Scientist: The target is a lipocalin-like domain-containing protein from Alistipes.

Target sequence: MNNIKSLIAALAFAGLTACADNSPKTFSGFITDASMNTVTVRALTDESTCTFATTAVDKSDANGLLLGAPVTVDYTGKLKDGAAATKIATDPTYAEAVGKWTMPDPIAPEGVMGVEIMVEGAARSINMATLVYTSWELQGEADKILLKGQSLGNGQTIDFTQTGMIAKTADGNYTLTIEGTGTVYTKARQ

Starting binder: MVPLRELFRNLVKWVKEKKGVDIDPEGSIEENLDEIEKHLEFGNEIPIRMLNELKKMEEEKKQ

Co-folded model of the target and the binder:
């Protein structure tokens, strides 16, 4: 979710030109492409895009630059393709969420069941009978996601949503707990 | 695969814990599946998978 709100109170029109070109600026949106030396971001608010150079960027909060991740890019100078990014930060919940979330299959314990959460909002079920996951999204709160799909039963198909809560385990892995049902998945490695 | 009796015991345990329904876990599997099914709702993925497997195995016994 992007809730970037700028309130500009224009009390005098003559006074604000040519200020602070050295000031850090931000560009926020979703990653649409990434290479070894670039990241392309699409702003949610106006659909503008910019491709930033990332050759000397602080990536400490980048979380792997996943496609579709909410991202904020710090830069200086004019906003144009090729602008040099100084820092890239992506939503950490997005990076936590992407992956396979499984539990042992209660019928055949050498196997698994669960949900795969994929980049750009895609999701799919792993070995499930009634819950056909199709998509997911961030909820604007840390560690909380919304899963969506269709539930099958009695000759009917019903759209459903589920809220999932991600928690970090003591050994550095993650669990996904489905509200309501209380089902707990573990994030599959690799 | 989990043995058929163990799968039924697990399903009966789930229904008791989540729905408060008492079914003999050592009782007839075939005779109790319809009753168990009445208590399952959309999205009860695990017990529905257990139920479907039990129904499949009971149908295979009739051949």
């Amino acid at each position: 979710m992007n809730n970037i709100k700028s309130l500009i109170a224009a009390l005098a029109f003559a006074g604000l030109t040519a200020c602070a070109d050295n000031s850090p600026k931000t560009f926020s949106g979703f990653i649409t492409d990434a290479s070894m030396n670039t990241v392309t971001v699409r702003a949610l608010t106006d659909e503008s895009t910019c491709t930033f150079a990332t050759t000397a960027v602080d990536k400490s909060d980048a979380n792997g630059l996943l496609l579709g991740a909410p991202v904020t890019v710090d830069y200086t100078g004019k906003l144009k393709d090729g602008a040099a990014a100084t820092k890239i930060a992506t939503d950490p919940t997005y990076a936590e969420a992407v992956g396979k979330w499984t539990m042992p299959d209660p019928i055949a314990p050498e196997g698994v069941m669960g949900v795969e959460i994929m980049v750009e909002g895609a999701a799919r079920s792993i070995n499930m009978a009634t819950l056909v996951y199709t998509s997911w999204e961030l909820q604007g709160e840390a560690d909380k996601i919304l899963l969506k799909g269709q539930s099958l039963g009695n000759g009917q198909t019903i759209d459903f949503t589920q809220t999932g809560m991600i928690a970090k385990t003591a050994d550095g892995n993650y669990t996904l707990t489905i509200e309501g049902t209380g089902t707990v998945y573990t994030k599959a490695r690799q | 695969m989990v043995p058929l009796r163990e799968l039924f015991r697990n399903l009966v345990k789930w229904v008791k814990e989540k729905k408060g329904v008492d079914i003999d876990p050592e009782g007839s599997i075939e005779e109790n599946l319809d009753e168990i099914e009445k208590h399952l709702e959309f999205g009860n993925e695990i017990p529905i998978r257990m139920l479907n497997e039990l129904k499949k195995m009971e149908e295979e016994k009739k051949q």

Every structure and effect on binding here is computed, not measured.

The first trial puts threonine in place of the binder's Ile48. Would that be a step backward?

Colleague: Yes, predicted binding worsens. Ile48, on helix 3, rests against the target's Thr130. Threonine is smaller, more polar and less suited to a helix, any of which might matter, but the variant has no reliable modelled position.

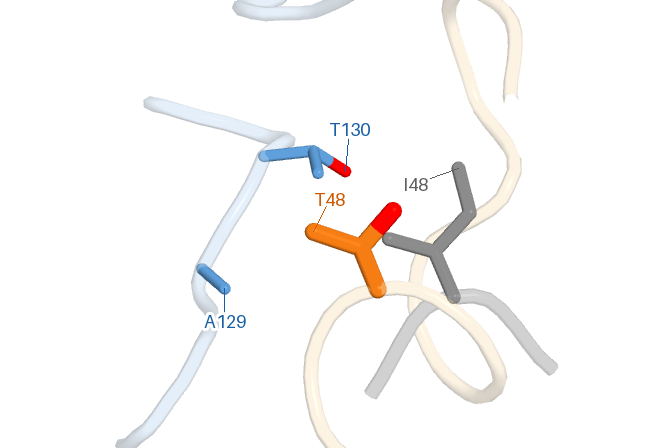
Threonine in place of Ile48, with the old side chain gray, the new one orange, and target residues Ala129 and Thr130 blue. Here and below, any dashes link polar atoms that lie close in one sampled model; the description keeps to bonds found in a majority of the models.

Scientist: True or false: a binder with arginine in place of Leu7 would outperform the running best.

Colleague: False, it is predicted to do far worse. Leu7, on helix 1, makes a nonpolar contact with the target's Ile107. A long, charged side chain probably suits that spot poorly, though the variant's placement is uncertain.

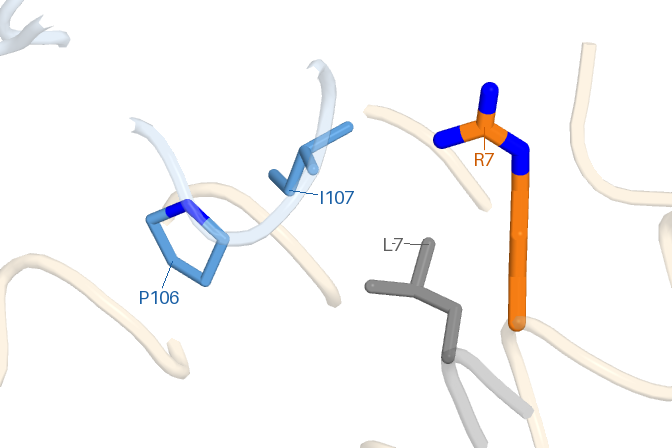
Arginine in place of Leu7, near the target's Pro106 and Ile107.

Scientist: Is alanine in place of the binder's Glu59 a gain, a loss, or neutral?

Colleague: Neutral, as modelled. Neither residue keeps steady contact with the target from this position on helix 3, which may be why removing the charge matters so little.

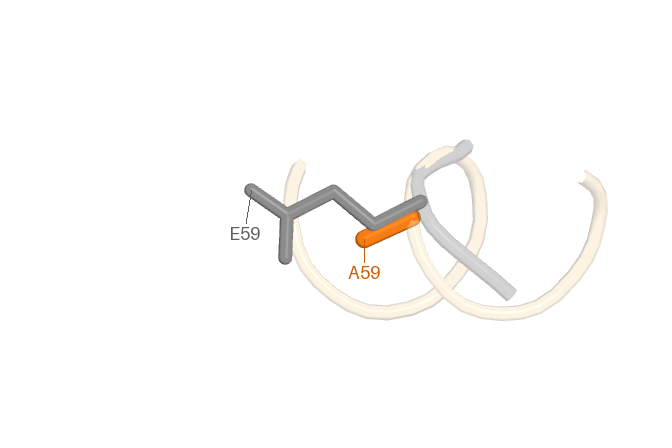
Alanine in place of Glu59, with no target residue close enough to draw.

Scientist: Would glutamate in place of Leu7 set the binder back?

Colleague: Yes, predicted binding falls sharply, and no dependable complex emerges. Both charges now fare badly here, suggesting that the target's Ile107 needs a hydrophobic partner.

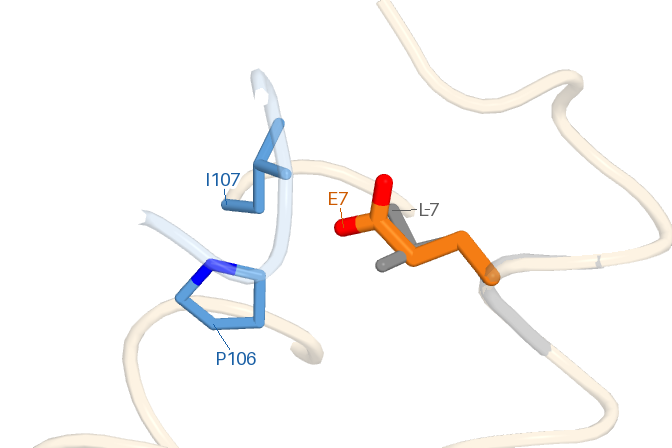
Glutamate in place of Leu7, laid onto the earlier design's pose beside the target's Pro106 and Ile107.

Scientist: True or false: aspartate in place of the binder's Glu45 would beat the running best.

Colleague: False, the predictions roughly tie. Glu45, on helix 3, lies against the target's Met128, Ala129 and Leu131. It hydrogen-bonds to the target backbone at Ala129, Thr130 and Leu131, and to the Thr130 side chain. Aspartate is one carbon shorter but keeps all those bonds, which plausibly explains the tie, although the binder's Phe42 loses contact with the target's Ile158. The mutation is not kept.

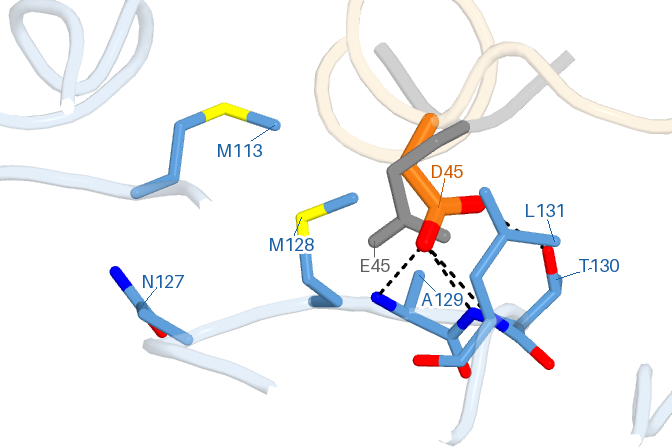
Aspartate in place of Glu45, beside target residues Asn127 through Leu131.

Scientist: How would you label methionine in place of the binder's Glu45: gain, loss, or neutral?

Colleague: A large predicted loss, with no trustworthy bound arrangement. Methionine has similar reach but no carboxylate, so it presumably cannot sustain the hydrogen bonds around the target's Thr130.

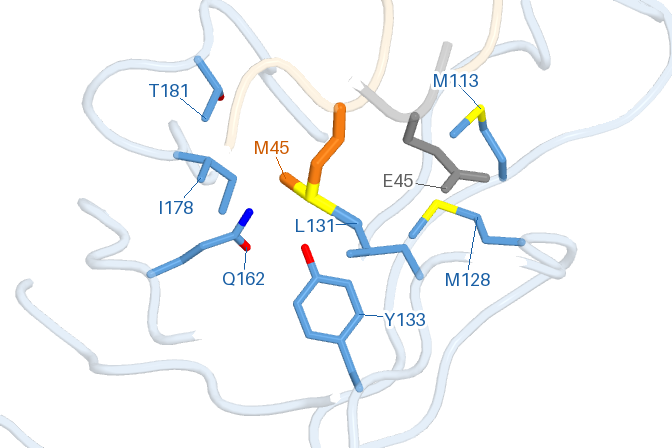
Methionine in place of Glu45, near the target's Met113, Met128 and Leu131.

Scientist: Would tyrosine in place of Leu7 be a step backward for the binder?

Colleague: Yes, a big one in the prediction. The complex is too uncertain to show what replaces leucine's contact with the target's Ile107. Tyrosine is uncharged, so size, shape or polarity probably matters here too.

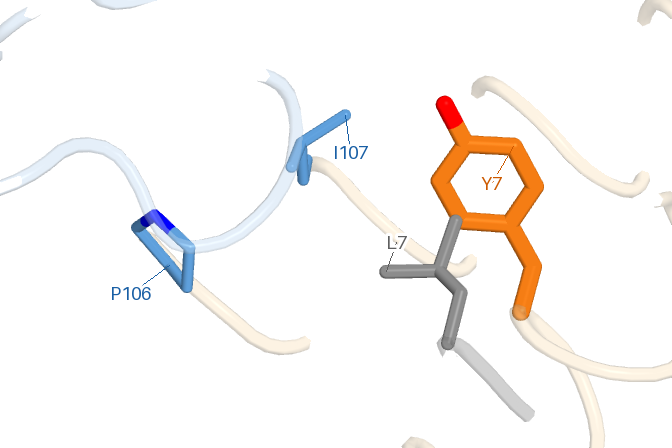
Tyrosine in place of Leu7, near the target's Pro106 and Ile107.

Scientist: True or false: tyrosine in place of the binder's Arg49 would outperform the running best.

Colleague: False, they are expected to bind about equally. Arg49, on helix 3, forms a salt bridge with the target's Asp105 and touches its Ile107 and Ala129. Tyrosine hydrogen-bonds to Asp105 instead, and lies against it and the target's Pro106, Ile107 and Met113. Meanwhile, binder Glu45 lets go of target Ala129, and binder Phe42 trades target Gly153 for Phe160. Gains and losses seem to cancel, and arginine stays.

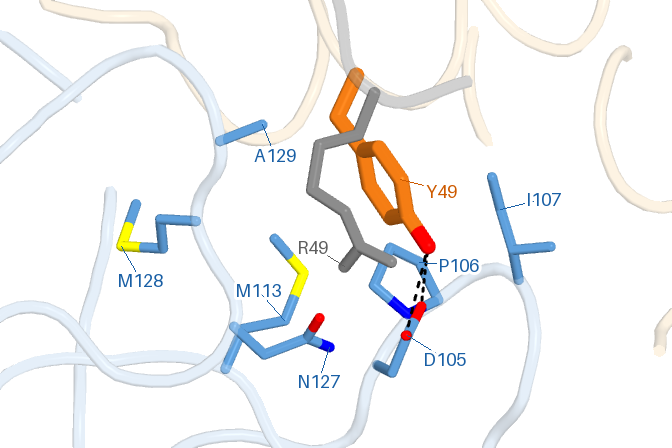
Tyrosine in place of Arg49, with the target's Asp105, Pro106, Ile107 and Met113.

Scientist: Gain, loss, or neutral for histidine in place of the binder's Glu45?

Colleague: A heavy computed loss, and the binder cannot be placed reliably. Histidine can form hydrogen bonds, but its mostly neutral ring is probably a poor substitute for a carboxylate facing several backbone groups.

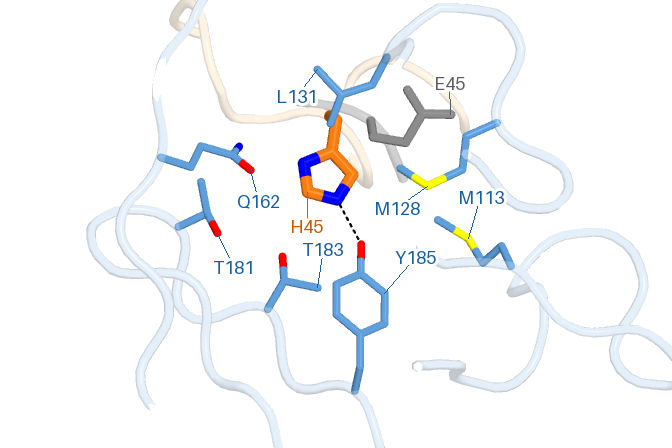
Histidine in place of Glu45, near the target's Met113, Met128 and Leu131.

Scientist: Would leucine in place of Glu45, together with phenylalanine in place of Met50, set the binder back?

Colleague: Yes, predicted binding is far worse, with no clear docking arrangement. Met50, on helix 3, normally rests on the target's Pro106. Losing the carboxylate could explain the drop by itself, so phenylalanine's effect is unknown.

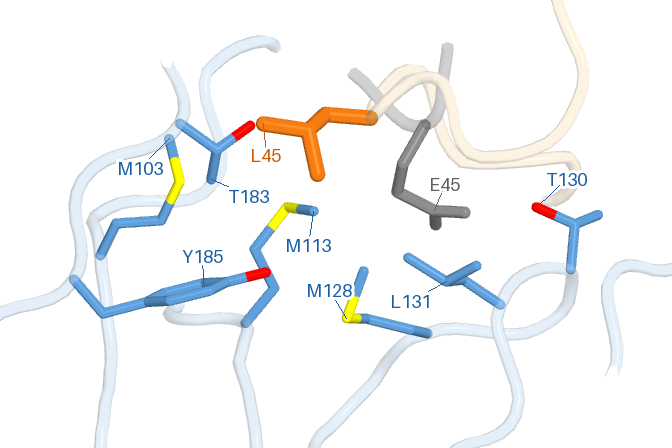
Leucine in place of Glu45, near the target's Met128, Thr130 and Leu131.

Scientist: True or false: a binder with glutamate in place of Gly43 and aspartate in place of Glu45 would beat the running best.

Colleague: False, it is predicted to underperform. Binder loop position 43 only grazes the target with either residue, and Asp45 now lacks the bond to the target's Leu131 backbone. Binder Phe42 gains a backbone hydrogen bond to target Ser151, while binder Met50 takes over from Glu53 against target Ile107. Since aspartate alone ties, adding Glu43 looks responsible, perhaps because the loop needs glycine's flexibility.

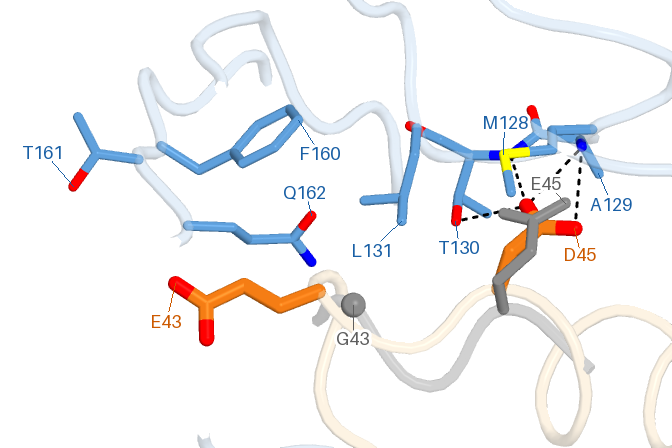
Glutamate in place of Gly43 and aspartate in place of Glu45, with the target's Thr130, Leu131 and Gln162.

Scientist: Label phenylalanine in place of the binder's Glu45 as gain, loss, or neutral.

Colleague: Loss, and a large one by prediction. Its position is unresolved, but a nonpolar ring cannot supply glutamate's hydrogen bonds, and the target's nearby hydrophobic residues apparently do not compensate.

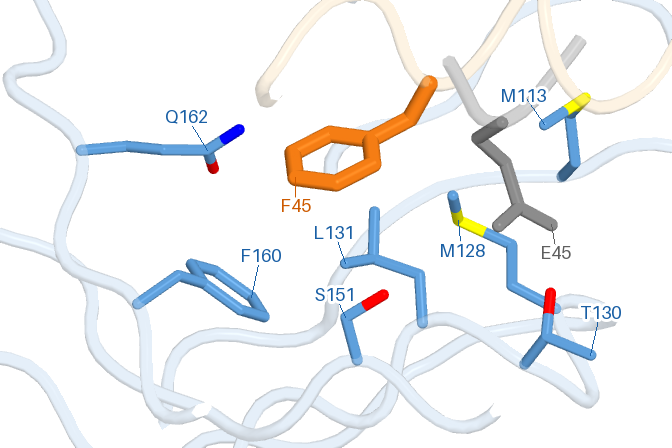
Phenylalanine in place of Glu45, near the target's Met128, Thr130 and Leu131.

Scientist: Would valine in place of the binder's Ile46 be a step backward?

Colleague: No, a predicted step forward, and it replaces the starting design as the running best. Ile46, on helix 3, sits against the target's Met103 and Met113. Valine keeps both and adds the target's Pro106, so the smaller branched side chain may seat better in this hydrophobic patch. That is despite binder Phe42 leaving target Gly153 and binder Ile48 leaving target Thr130.

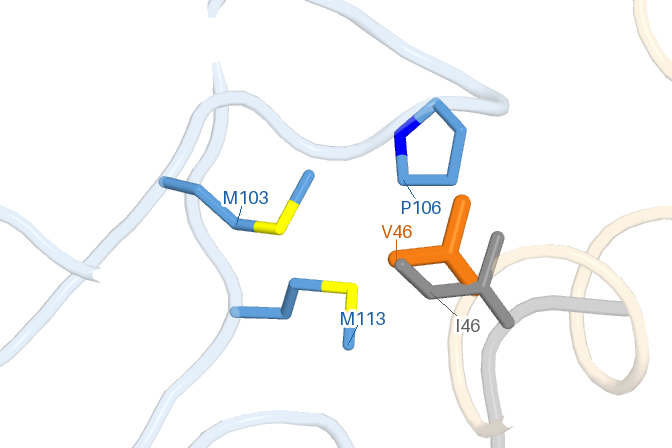
Valine in place of Ile46, with the target's Met103, Pro106 and Met113.

Scientist: True or false: isoleucine in place of Lys18, plus lysine in place of Arg49, would improve on that Val46 binder.

Colleague: True, modelled binding improves, and both mutations carry forward. On helix 1, Lys18 has no lasting target contact, whereas isoleucine brushes the target's Gly182. Lys49 preserves the salt bridge to target Asp105 and the hydrogen bonds to target Asn127 that arginine makes in this design, but leans on the target's Pro106 instead of Ile107 and Met113. Binder Leu7 also picks up contact with target Ile107. Neither mutation is tried alone, so the credit cannot be divided.

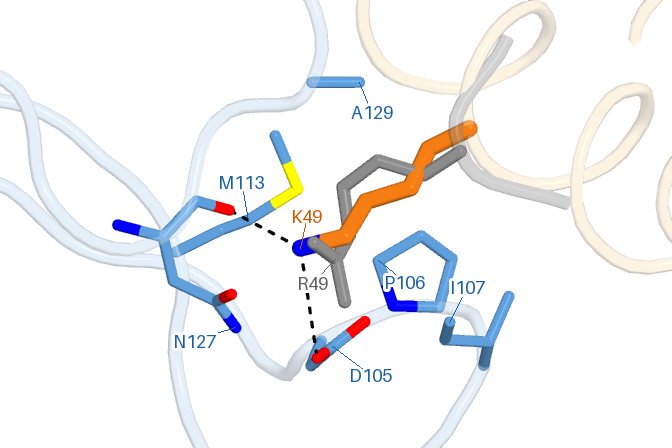
Lysine in place of Arg49, with the target's Asp105, Pro106 and Asn127.

Scientist: Gain, loss, or neutral for a binder with glutamate in place of Leu7 and threonine in place of Lys49?

Colleague: A steep predicted loss, without a credible complex. Threonine cannot form the salt bridge to the target's Asp105, but Glu7 alone is already very damaging in the starting design, so threonine's share is unclear.

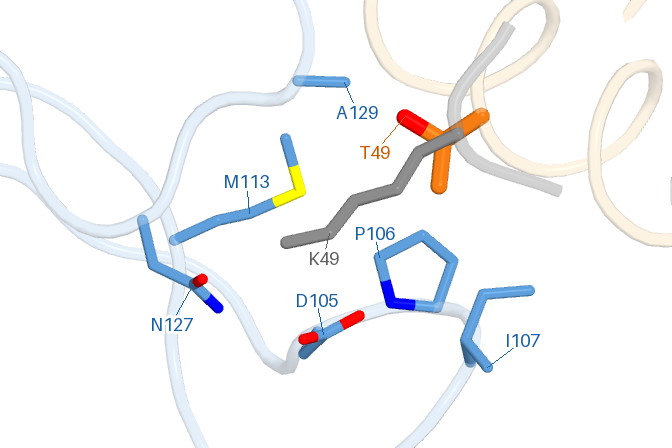
Threonine in place of Lys49, near the target's Asp105, Pro106 and Asn127.

Scientist: Would proline in place of the binder's Phe42 be a step backward?

Colleague: No, predicted binding improves, making this the running best. Phe42, in a loop, rests on the target's Ser151, while proline only skims Ser151 and Ile158. The new contacts lie elsewhere: binder Trp14 hydrogen-bonds to the backbone of target Thr181, binder Ile18 settles against that threonine, and the binder's Gly43 backbone bonds to target Gln162. Proline may stiffen the loop in a shape that allows them.

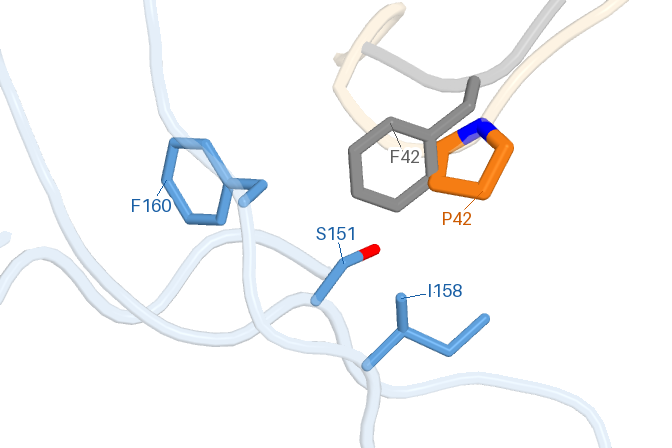
Proline in place of Phe42, with the target's Ser151, Ile158 and Phe160.

Scientist: Which design is best overall?

Colleague: The one carrying Ile18, Pro42, Val46 and Lys49. Its predicted binding is far better than the starting design's, and its interface is modelled with confidence.

Final binder: MVPLRELFRNLVKWVKEIKGVDIDPEGSIEENLDEIEKHLEPGNEVPIKMLNELKKMEEEKKQ

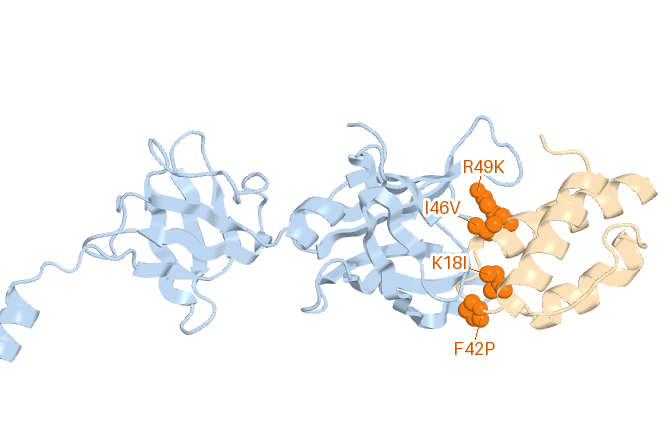
The final complex, with the target pale blue, the binder pale orange, and side chains that differ from the start as orange spheres.

Scientist: What does this target want from a binder?

Colleague: The predictions favor a carboxylate at binder position 45, hydrogen-bonding to the target from Ala129 to Leu131. Glutamate or aspartate serves, while methionine, histidine and phenylalanine fare far worse.

They also favor hydrophobic cover for the target's Pro106 and Ile107. On the binder, that means leucine at 7, avoiding charges and tyrosine, and valine over isoleucine at 46, which also meets target Met103 and Met113. Binder Val2, Met50 and Glu53 touch the same loop, with Val2 pairing backbone to backbone with target Ile107.

Binder position 49 appears to need a partner for target Asp105: the best design uses lysine, and arginine and tyrosine tie with each other. Proline is preferred over phenylalanine at 42, with Trp14 and Ile18 reaching target Thr181. Finally, the predictions favor keeping the binder's Gly43 and Ile48 over glutamate and threonine, respectively.